User: I have two sequences to learn from, a target and a minibinder.
Target, a DUF3617 family protein from Pseudorhodoplanes sp.: MKVPRGAVSIHSGCPVAPCACRATLAAMLGSLLLIRAAGAVEAVRPGQWRITTRVLMNGTTMPAEVKTRCLTAEQAGDPARTFSPEVASVNTACERLDQKLDRGRLTWRMRCRGQIDIDVAGEFNFDSPERYIATVRTKAFMAGRPVADSSAAIEGVHAGPCP
Starting binder: METIVEKLKKLEKKFVKLSEKHEKKGYLFSASEIFIMVLMMIAVEYPDEVLKIADDVIEEYEKKGDKKSKKEAKRYKDFKEIVKNA

The predicted pose of the binder on its target:
């Protein structure tokens, strides 16, 4: 004498259509955010750049040098690689250390050991897609004796399309 | 007597031309360019030692023998000529 009270009256609690709409909207918003984050925050503008360098070399201030460089879209899209030294094997072992790009600030070190010991430290601040400021400091030693000490202050400013 | 600044200015102008020649490979900087700039600073007082170091670097690149290494060896050979003629 048991009538199963199969309370099968289940609330249709979540029609598929409303859930599908919300998932679709979230996916579109997520896509837009990814596009903006990838393109806006770390982009360096490709094109022609005017680069001004001022060097203090062994205590002597060198005249400022101005030159231009064409930066390709591939180079601009990878500033950590583009503004860090490319290391190749030589008889004096050189390696790139401590490379880090964070919120428009790129830092790296280069170290060579051999007949000359060399330490180089670079810092690049990408103020906008059209401008950066950088410092490159260099110290070199022969048999423990200091033989070179330099500091370069660098400014890059976007100057239009490549010729 | 030519000052250290004047010697470095002459070498820097020729080094800039070397850098432009090799820059087309898609990099603005290379370790070799930085190393050559350091050798330029040292060559003002220690030219013979710098030339010897450059010879060793050229030998290491020529032993590797690939196209990139041959271009680097050429860069150091050109640098040696600059130091010899400064």
């Amino acid at each position: 004498m048991k009538v199963p009270r199969g309370a099968v009256s289940i609330h249709s609690g979540c029609p598929v259509a409303p859930c599908a709409c919300r998932a679709t909207l979230a996916a579109m918003l997520g896509s837009l955010l990814l596009i903006r984050a990838a393109g806006a925050v770390e982009a360096v503008r490709p094109g022609q750049w005017r680069i001004t360098t001022r060097v203090l070399m062994n205590g002597t201030t060198m005249p400022a040098e101005v030159k231009t460089r064409c930066l390709t879209a591939e180079q601009a899209g990878d500033p950590a690689r583009t503004f860090s030294p490319e290391v190749a094997s030589v008889n004096t072992a050189c390696e790139r250390l401590d490379q880090k790009l964070d919120r428009g600030r790129l830092t790296w070190r280069m170290r060579c050991r051999g007949q000359i010991d060399i330490d180089v430290a670079g810092e690049f601040n990408f103020d906008s897609p059209e401008r950066y400021i950088a410092t490159v400091r260099t110290k070199a030693f022969m048999a423990g004796r200091p033989v070179a000490d330099s500091s370069a202050a660098i400014e890059g400013v976007h100057a239009g399309p490549c010729p | 007597m030519e000052t250290i600044v004047e010697k470095l200015k002459k070498l820097e102008k020729k080094f800039v031309k070397l850098s432009e020649k090799h820059e087309k490979k898609g990099y603005l900087f290379s370790a070799s360019e930085i190393f050559i700039m350091v050798l330029m600073m040292i060559a003002v007082e220690y030219p013979d030692e710098v030339l010897k170091i450059a010879d060793d670097v050229i030998e290491e690149y020529e032993k590797k023998g690939d196209k990139k290494s041959k271009k680097e060896a050429k860069r150091y050979k050109d640098f040696k000529e600059i130091v010899k003629n400064a």
Where does the binder sit, and how are edits judged?

Model: The binder's three helices cover a face of the target built from strands and loops. Its middle helix lies over a greasy strand patch that includes Met57, Ile116, Ile118, Ala140, Met142 and Val147. Helix 1 runs near Met62 and Glu65, the loop after it reaches Lys67, Arg69 and Phe83, and helix 3 meets Gln115, Ser89 and Val90. Structures and binding effects alike are computed, the latter from how a model rates the interface; nothing here is measured. Each mutant is compared with the template, meaning the best design so far.

User: Start on helix 3. What happens with Val57 to Tyr and Lys64 to His together?

Model: A predicted loss, so the template stays. In the template, Val57 rests against the target's Val90, while Lys64 only grazes Ser89. The model doesn't place the mutant with confidence, so there are no new contacts to read. Tyr is much bulkier than Val and may crowd this spot, but the pair can't be separated.

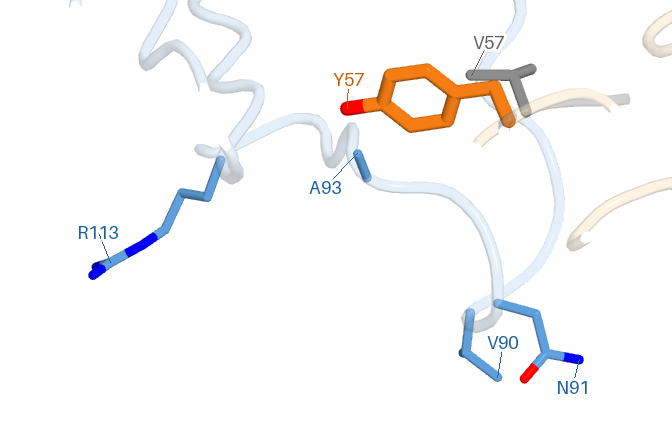
Val57 to Tyr in close-up, with the old side chain gray, the new one orange, and target residues Val90, Asn91, Ala93 and Arg113 blue. The close-ups each come from a single predicted structure, whose polar contacts are dashed; the text follows the consensus of the predictions, so the two can differ.

User: Also on helix 3, how about Asp56 to Asn alone?

Model: A large predicted gain, and this mutant becomes the template. Asp56 hydrogen-bonds to the target's Gln115; Asn56 keeps that bond and also lies against the Gln115 side chain. A likely reason is that a neutral amide suits another amide better than a charged acid does. The pose shifts too: binder Glu23 gains a salt bridge with Lys67, while Tyr27 loses its hydrogen bond to Arg81. Some of the gain may come from those changes.

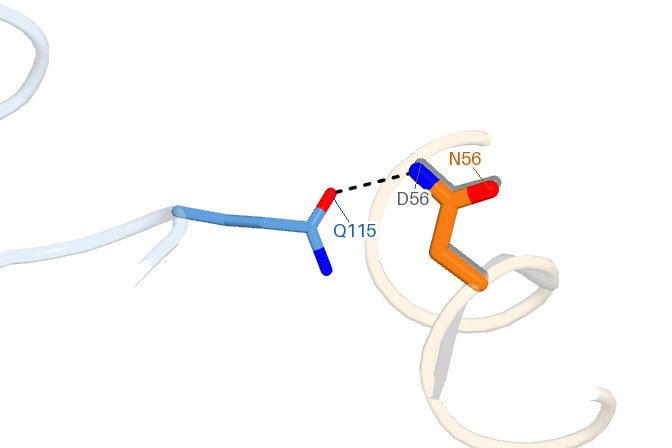
Asp56 to Asn beside target residue Gln115, with the old binder laid onto the new pose.

User: With Asn56 in the template, what does Asn56 to His do?

Model: It brings a large predicted loss, and Asn56 stays. Asn56 both hydrogen-bonds to and packs against the target's Gln115, whereas His56 gets no reliable placement. His is also polar, so polarity alone isn't enough here; its larger ring may simply fit less well than the compact amide.

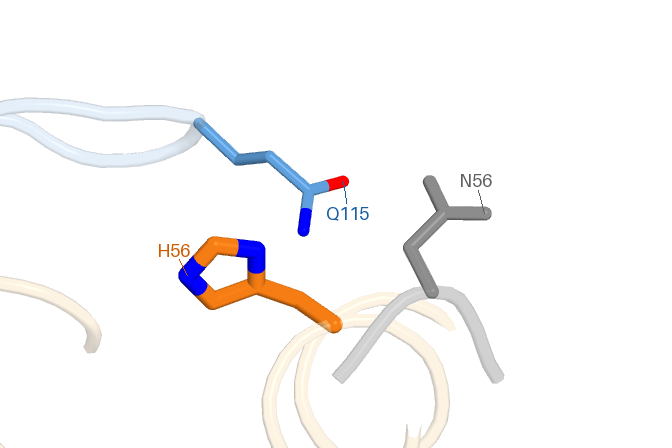
Asn56 to His beside target residue Gln115, with the mutant laid onto the template's pose.

User: One turn earlier on the same helix, consider Ile53 to Val.

Model: The model predicts a large loss, so the template is unchanged. Ile53 nestles against Gln115 and Ile116 of the target. Val is also greasy but one carbon smaller, and probably fills that space less well. The mutant's pose is too uncertain to show what replaces the lost contacts.

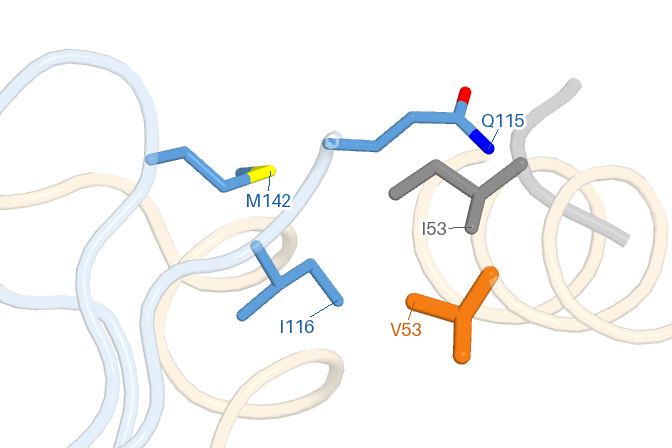
Ile53 to Val near target residues Gln115, Ile116 and Met142, with the mutant laid onto the template's pose.

User: Now two edits at once: Leu28 to Gln in the loop before helix 2, and Leu39 to Phe within helix 2.

Model: Together they give a large predicted loss, and the template holds. Leu28 touches the target's Phe83, Ser84 and Phe124, and its backbone bonds to the backbones of Thr82 and Ser84. Gln28 keeps only packing on Thr82. Phe39 still covers Ile116, as Leu39 does. Polar Gln is probably a poor swap beside aromatic Phe83 and Phe124, though the pose also shifts and the pair hides each edit's share.

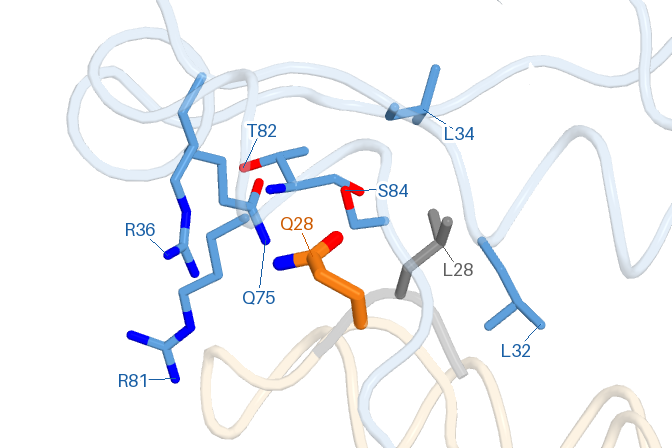
Leu28 to Gln, with the old binder laid onto the new pose and target residues Gln75, Arg81, Thr82 and Ser84 among those drawn.

User: What about Ile42 to His on helix 2 with Ile53 to Glu on helix 3?

Model: Again a large predicted loss; the template stays. Ile42 packs against the target's Ile116 and Val147, and Ile53 against Gln115 and Ile116. Neither new side chain is placed confidently. Putting a polar ring and a negative charge against Ile116 probably costs greasy contact, but this mutant can't say which edit hurts more.

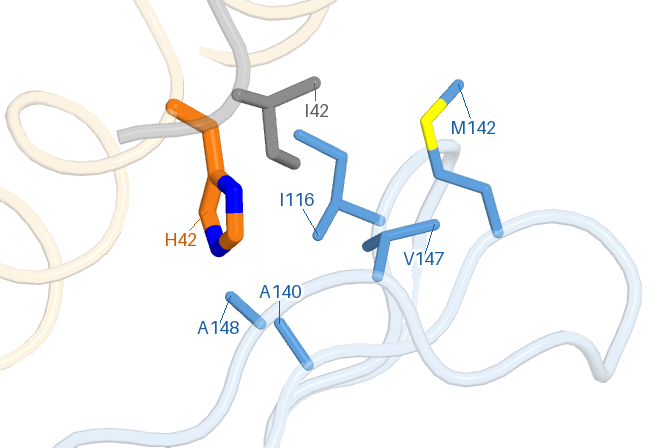
Ile42 to His near target residues Ile116, Ala140, Met142, Val147 and Ala148.

User: Next, Val5 to Glu near the start of helix 1, plus Tyr27 to Asp in the loop.

Model: This pair is a predicted gain, and both edits enter the template. Val5 sits on the target's Met62, while Glu5 merely brushes Thr60. Tyr27 leans on Arg81 and Glu86; Asp27 gives that up but keeps its backbone hydrogen bond to Arg69. Elsewhere, binder Lys9 now packs on Thr60, and Glu12 on Met57 and Met62, while backbone bonds from Glu23, Lys25 and Leu28 disappear. These contacts don't clearly explain the gain, nor show which edit brings it.

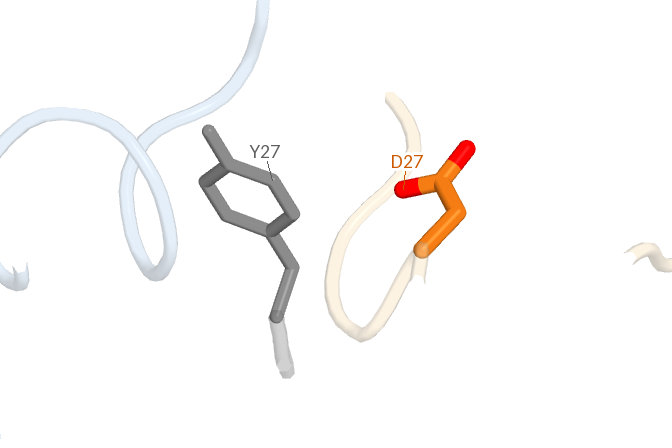
Tyr27 to Asp, with the old binder laid onto the new pose and no target residue close enough to be drawn.

User: On that template, try Ile42 to Ala and Tyr46 to Phe, at and just beyond the end of helix 2.

Model: No clear change is predicted, so the template is kept. Ile42 touches the target's Ile116, Met142 and Val147; the smaller Ala42 holds only Val147. Meanwhile Phe46 lies on Met142, Arg145 and Val147, where Tyr46 has no steady contact. The new aromatic packing may offset the lost bulk, but the two effects aren't isolated.

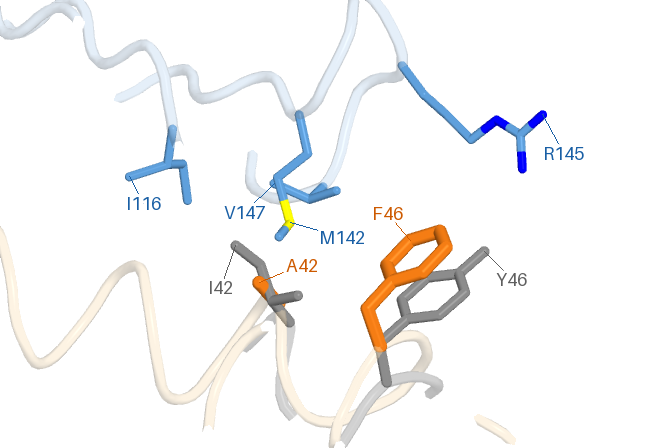
Ile42 to Ala and Tyr46 to Phe near target residues Ile116, Met142, Arg145 and Val147.

User: And Val16 to Asn on helix 1 with Met40 to Phe on helix 2?

Model: A predicted loss, leaving the template in place. Val16 packs on the target's Glu65, and Asn16 replaces that with a hydrogen bond to the same residue. Met40 rests on Met57, but Phe40 finds no steady partner. Perhaps the stiffer ring can't settle where flexible Met does; the new bond, at least, doesn't rescue the pair.

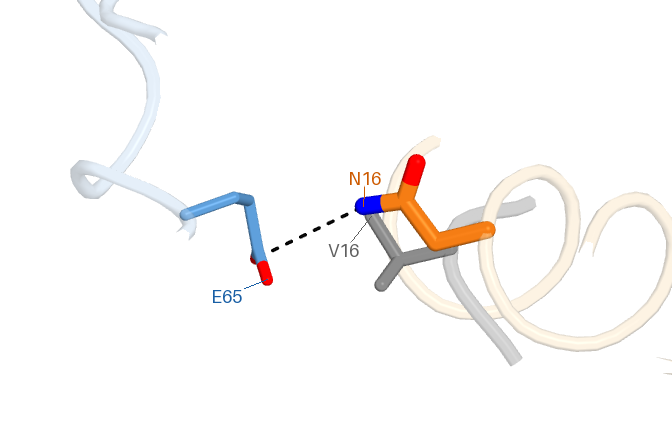
Val16 to Asn beside target residue Glu65.

User: How does the mutant with Glu12 to Trp on helix 1 and Val38 to Arg on helix 2 fare?

Model: It is a predicted loss, despite richer contacts. Glu12 packs on the target's Met57 and Met62 but sits near like-charged Glu65. Trp12 adds Val55 and Pro63, plus a side-chain hydrogen bond to the backbone of Pro63. Val38 lies on Ile118 and Ala140; Arg38 reaches Val120 and Thr138, bonding to the latter, but leaves Ala140. Bringing a charge into this greasy patch may cost more than the contacts repay. The template stays.

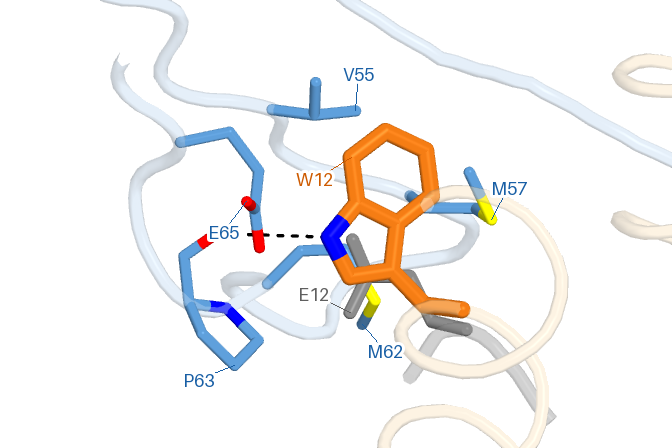
Glu12 to Trp near target residues Val55, Met57, Met62, Pro63 and Glu65.

User: Then Leu28 to Phe in the loop, together with Tyr61 to Asn on helix 3?

Model: The prediction is essentially level, so neither edit is carried forward. Leu28 packs on the target's Ile51, Arg69, Leu71 and Phe83; Phe28 keeps all of these and adds Thr82. Tyr61 hydrogen-bonds to the backbone of Ser89, whereas Asn61 scarcely reaches it. Another large greasy side chain seems acceptable at 28, and may be making up for the lost bond.

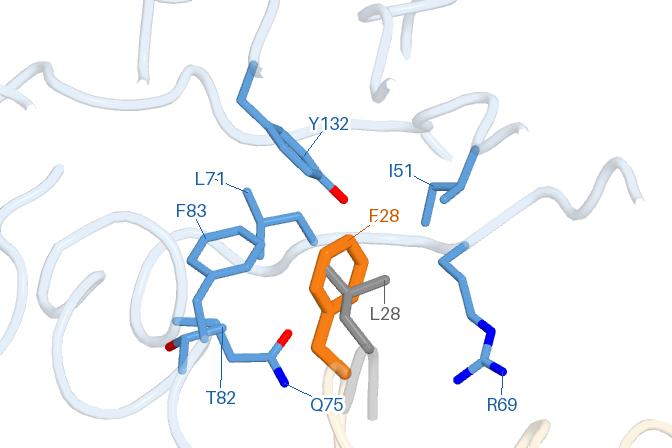
Leu28 to Phe, with target residues Ile51, Arg69, Leu71, Thr82 and Phe83 among those drawn.

User: What of Glu20 to Ala on helix 1 and Val38 to Leu on helix 2?

Model: A predicted loss; the template stands. Glu20 sits near the target's like-charged Glu65, and Ala20 touches nothing steadily. Leu38 keeps Ile118 but trades Ala140 for Thr138. Nearby, binder Lys9 drops Met62 and Ile34 drops Met110. The larger Leu may disturb the helix's fit, yet other contacts appear, so the cause remains unsettled.

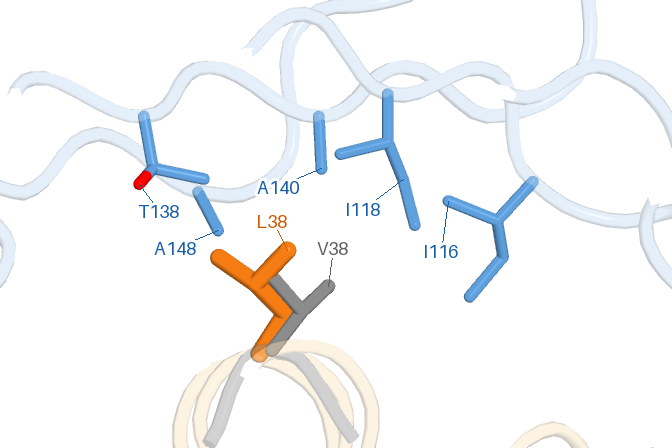
Val38 to Leu near target residues Ile116, Ile118, Thr138, Ala140 and Ala148.

User: Staying on helix 2, take Ala31 to His and Val38 to Asn.

Model: The model sees no real difference, and the template remains. Ala31 packs on the target's Val90 and Met110; His31 turns to Ala88 and Cys94 and hydrogen-bonds to Thr92. Asn38 keeps Val38's contacts with Ile118 and Ala140 and adds a hydrogen bond to Thr138. Tyr61 loses its bond to Ser89, so the new polar contacts may only balance what is lost.

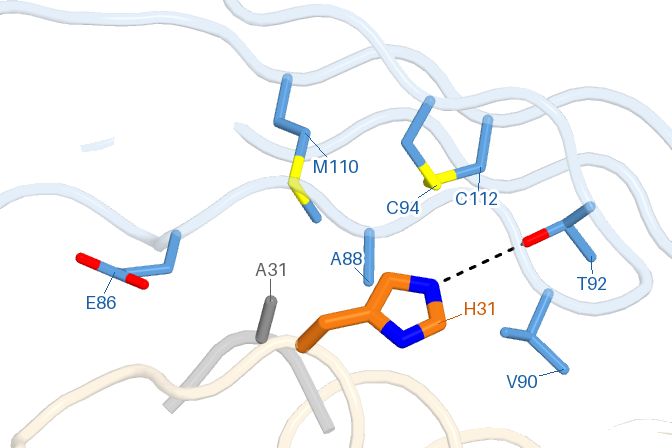
Ala31 to His, with target residues Ala88, Val90, Thr92, Cys94 and Met110 among those drawn.

User: Val16 to Ile on helix 1 with Ala31 to Pro at the start of helix 2?

Model: Roughly neutral by prediction, so the template is retained. Ile16 packs on the target's Glu65 just as Val16 does, which fits their similar greasy character. Pro31 swaps Val90 and Met110 for Glu86, and Tyr61 again loses its bond to Ser89. Those losses don't show up in the outcome.

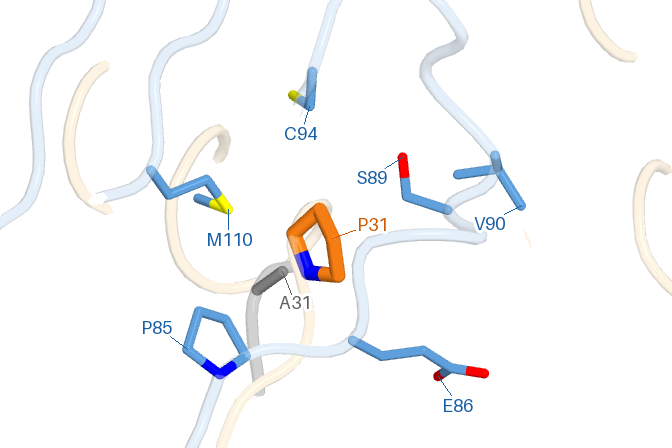
Ala31 to Pro, with target residues Glu86, Val90 and Met110 among those drawn.

User: A single charge reversal in the loop, then: Glu23 to Lys.

Model: No meaningful change is predicted, and the template keeps Glu23. That is surprising, since Glu23 forms salt bridges with the target's Lys67 and Arg69, while Lys23 faces Lys67 with the same charge. The contacts don't explain the result; these salt bridges may simply contribute little in the model.

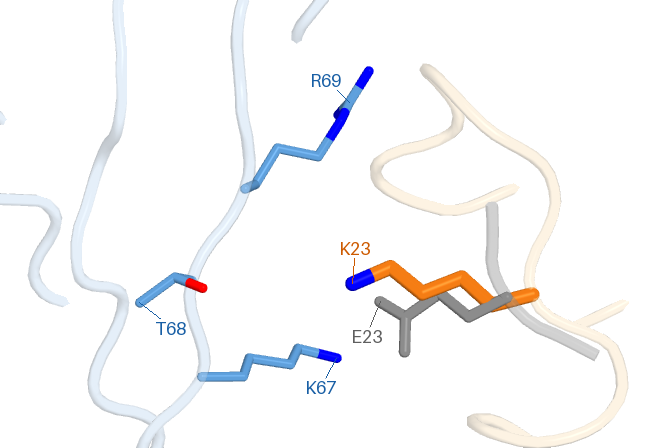
Glu23 to Lys near target residues Lys67, Thr68 and Arg69.

User: Leu8 to Ala on helix 1 plus Leu28 to Ala in the loop?

Model: A predicted loss, and the template stays. Leu8 packs on the target's Met57 and Met62, which Ala8 hardly reaches. Leu28 covers Ile51, Arg69, Leu71 and Phe83; Ala28 makes only faint contact with Arg69, Arg81 and Thr82. Lost greasy bulk is the likely reason, though the two positions aren't tested apart.

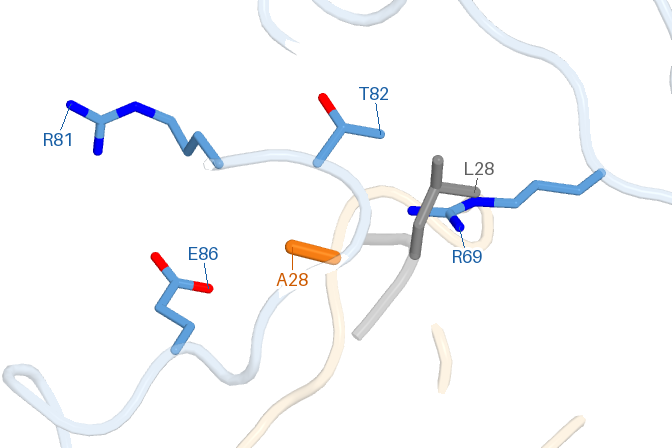
Leu28 to Ala near target residues Arg69, Arg81, Thr82 and Glu86, with the old binder laid onto the new pose.

User: And Val57 to Leu alone on helix 3?

Model: About even, by prediction, so Val57 remains. It barely meets the target's Asn91, and Leu57 has no steady contact at all. With so little interface at stake, a similar greasy side chain probably matters little.

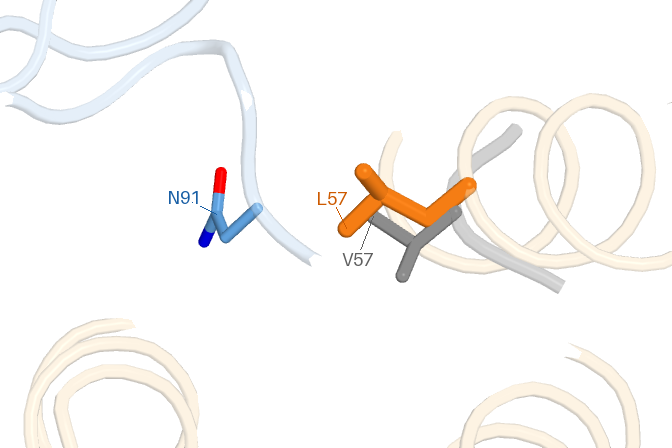
Val57 to Leu beside target residue Asn91.

User: Which design finishes best, and what should I take from it?

Model: The best is the template carrying Asp56 to Asn, Val5 to Glu and Tyr27 to Asp, with a large predicted gain over the start.
Final binder: METIEEKLKKLEKKFVKLSEKHEKKGDLFSASEIFIMVLMMIAVEYPDEVLKIADNVIEEYEKKGDKKSKKEAKRYKDFKEIVKNA

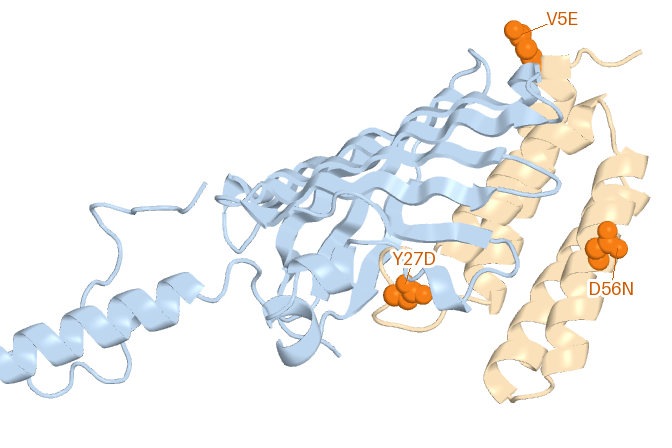
The whole final complex, target pale blue and binder pale orange, with the side chains that differ from the start as orange spheres.

User: So what does this target want from a binder?

Model: The predictions favor a compact amide at 56 to meet Gln115: both Asp and His do worse there. They favor Ile at 53 against Gln115 and Ile116, where even Val brings a large predicted loss. These two lessons are the firmest, because single edits isolate them.

The rest keep some doubt, since most come from paired edits. A large greasy side chain looks best at 28, over Ile51, Leu71 and Phe83: Phe holds level, while Gln and Ala appear in losing pairs. Leu8 and Met40, both on Met57, also seem worth keeping. At 42, avoid His; Ala is tolerated alongside Phe46. At 38, Arg and Leu sit in losing pairs but Asn in a level one, so greasiness alone isn't the rule.

Positions 23, 31 and 57 look more forgiving, though Tyr at 57 belongs to a losing pair. Glu5 and Asp27 are favored only as a pair. Finally, extra contacts don't guarantee a better prediction, as the Trp12 and Arg38 mutant shows.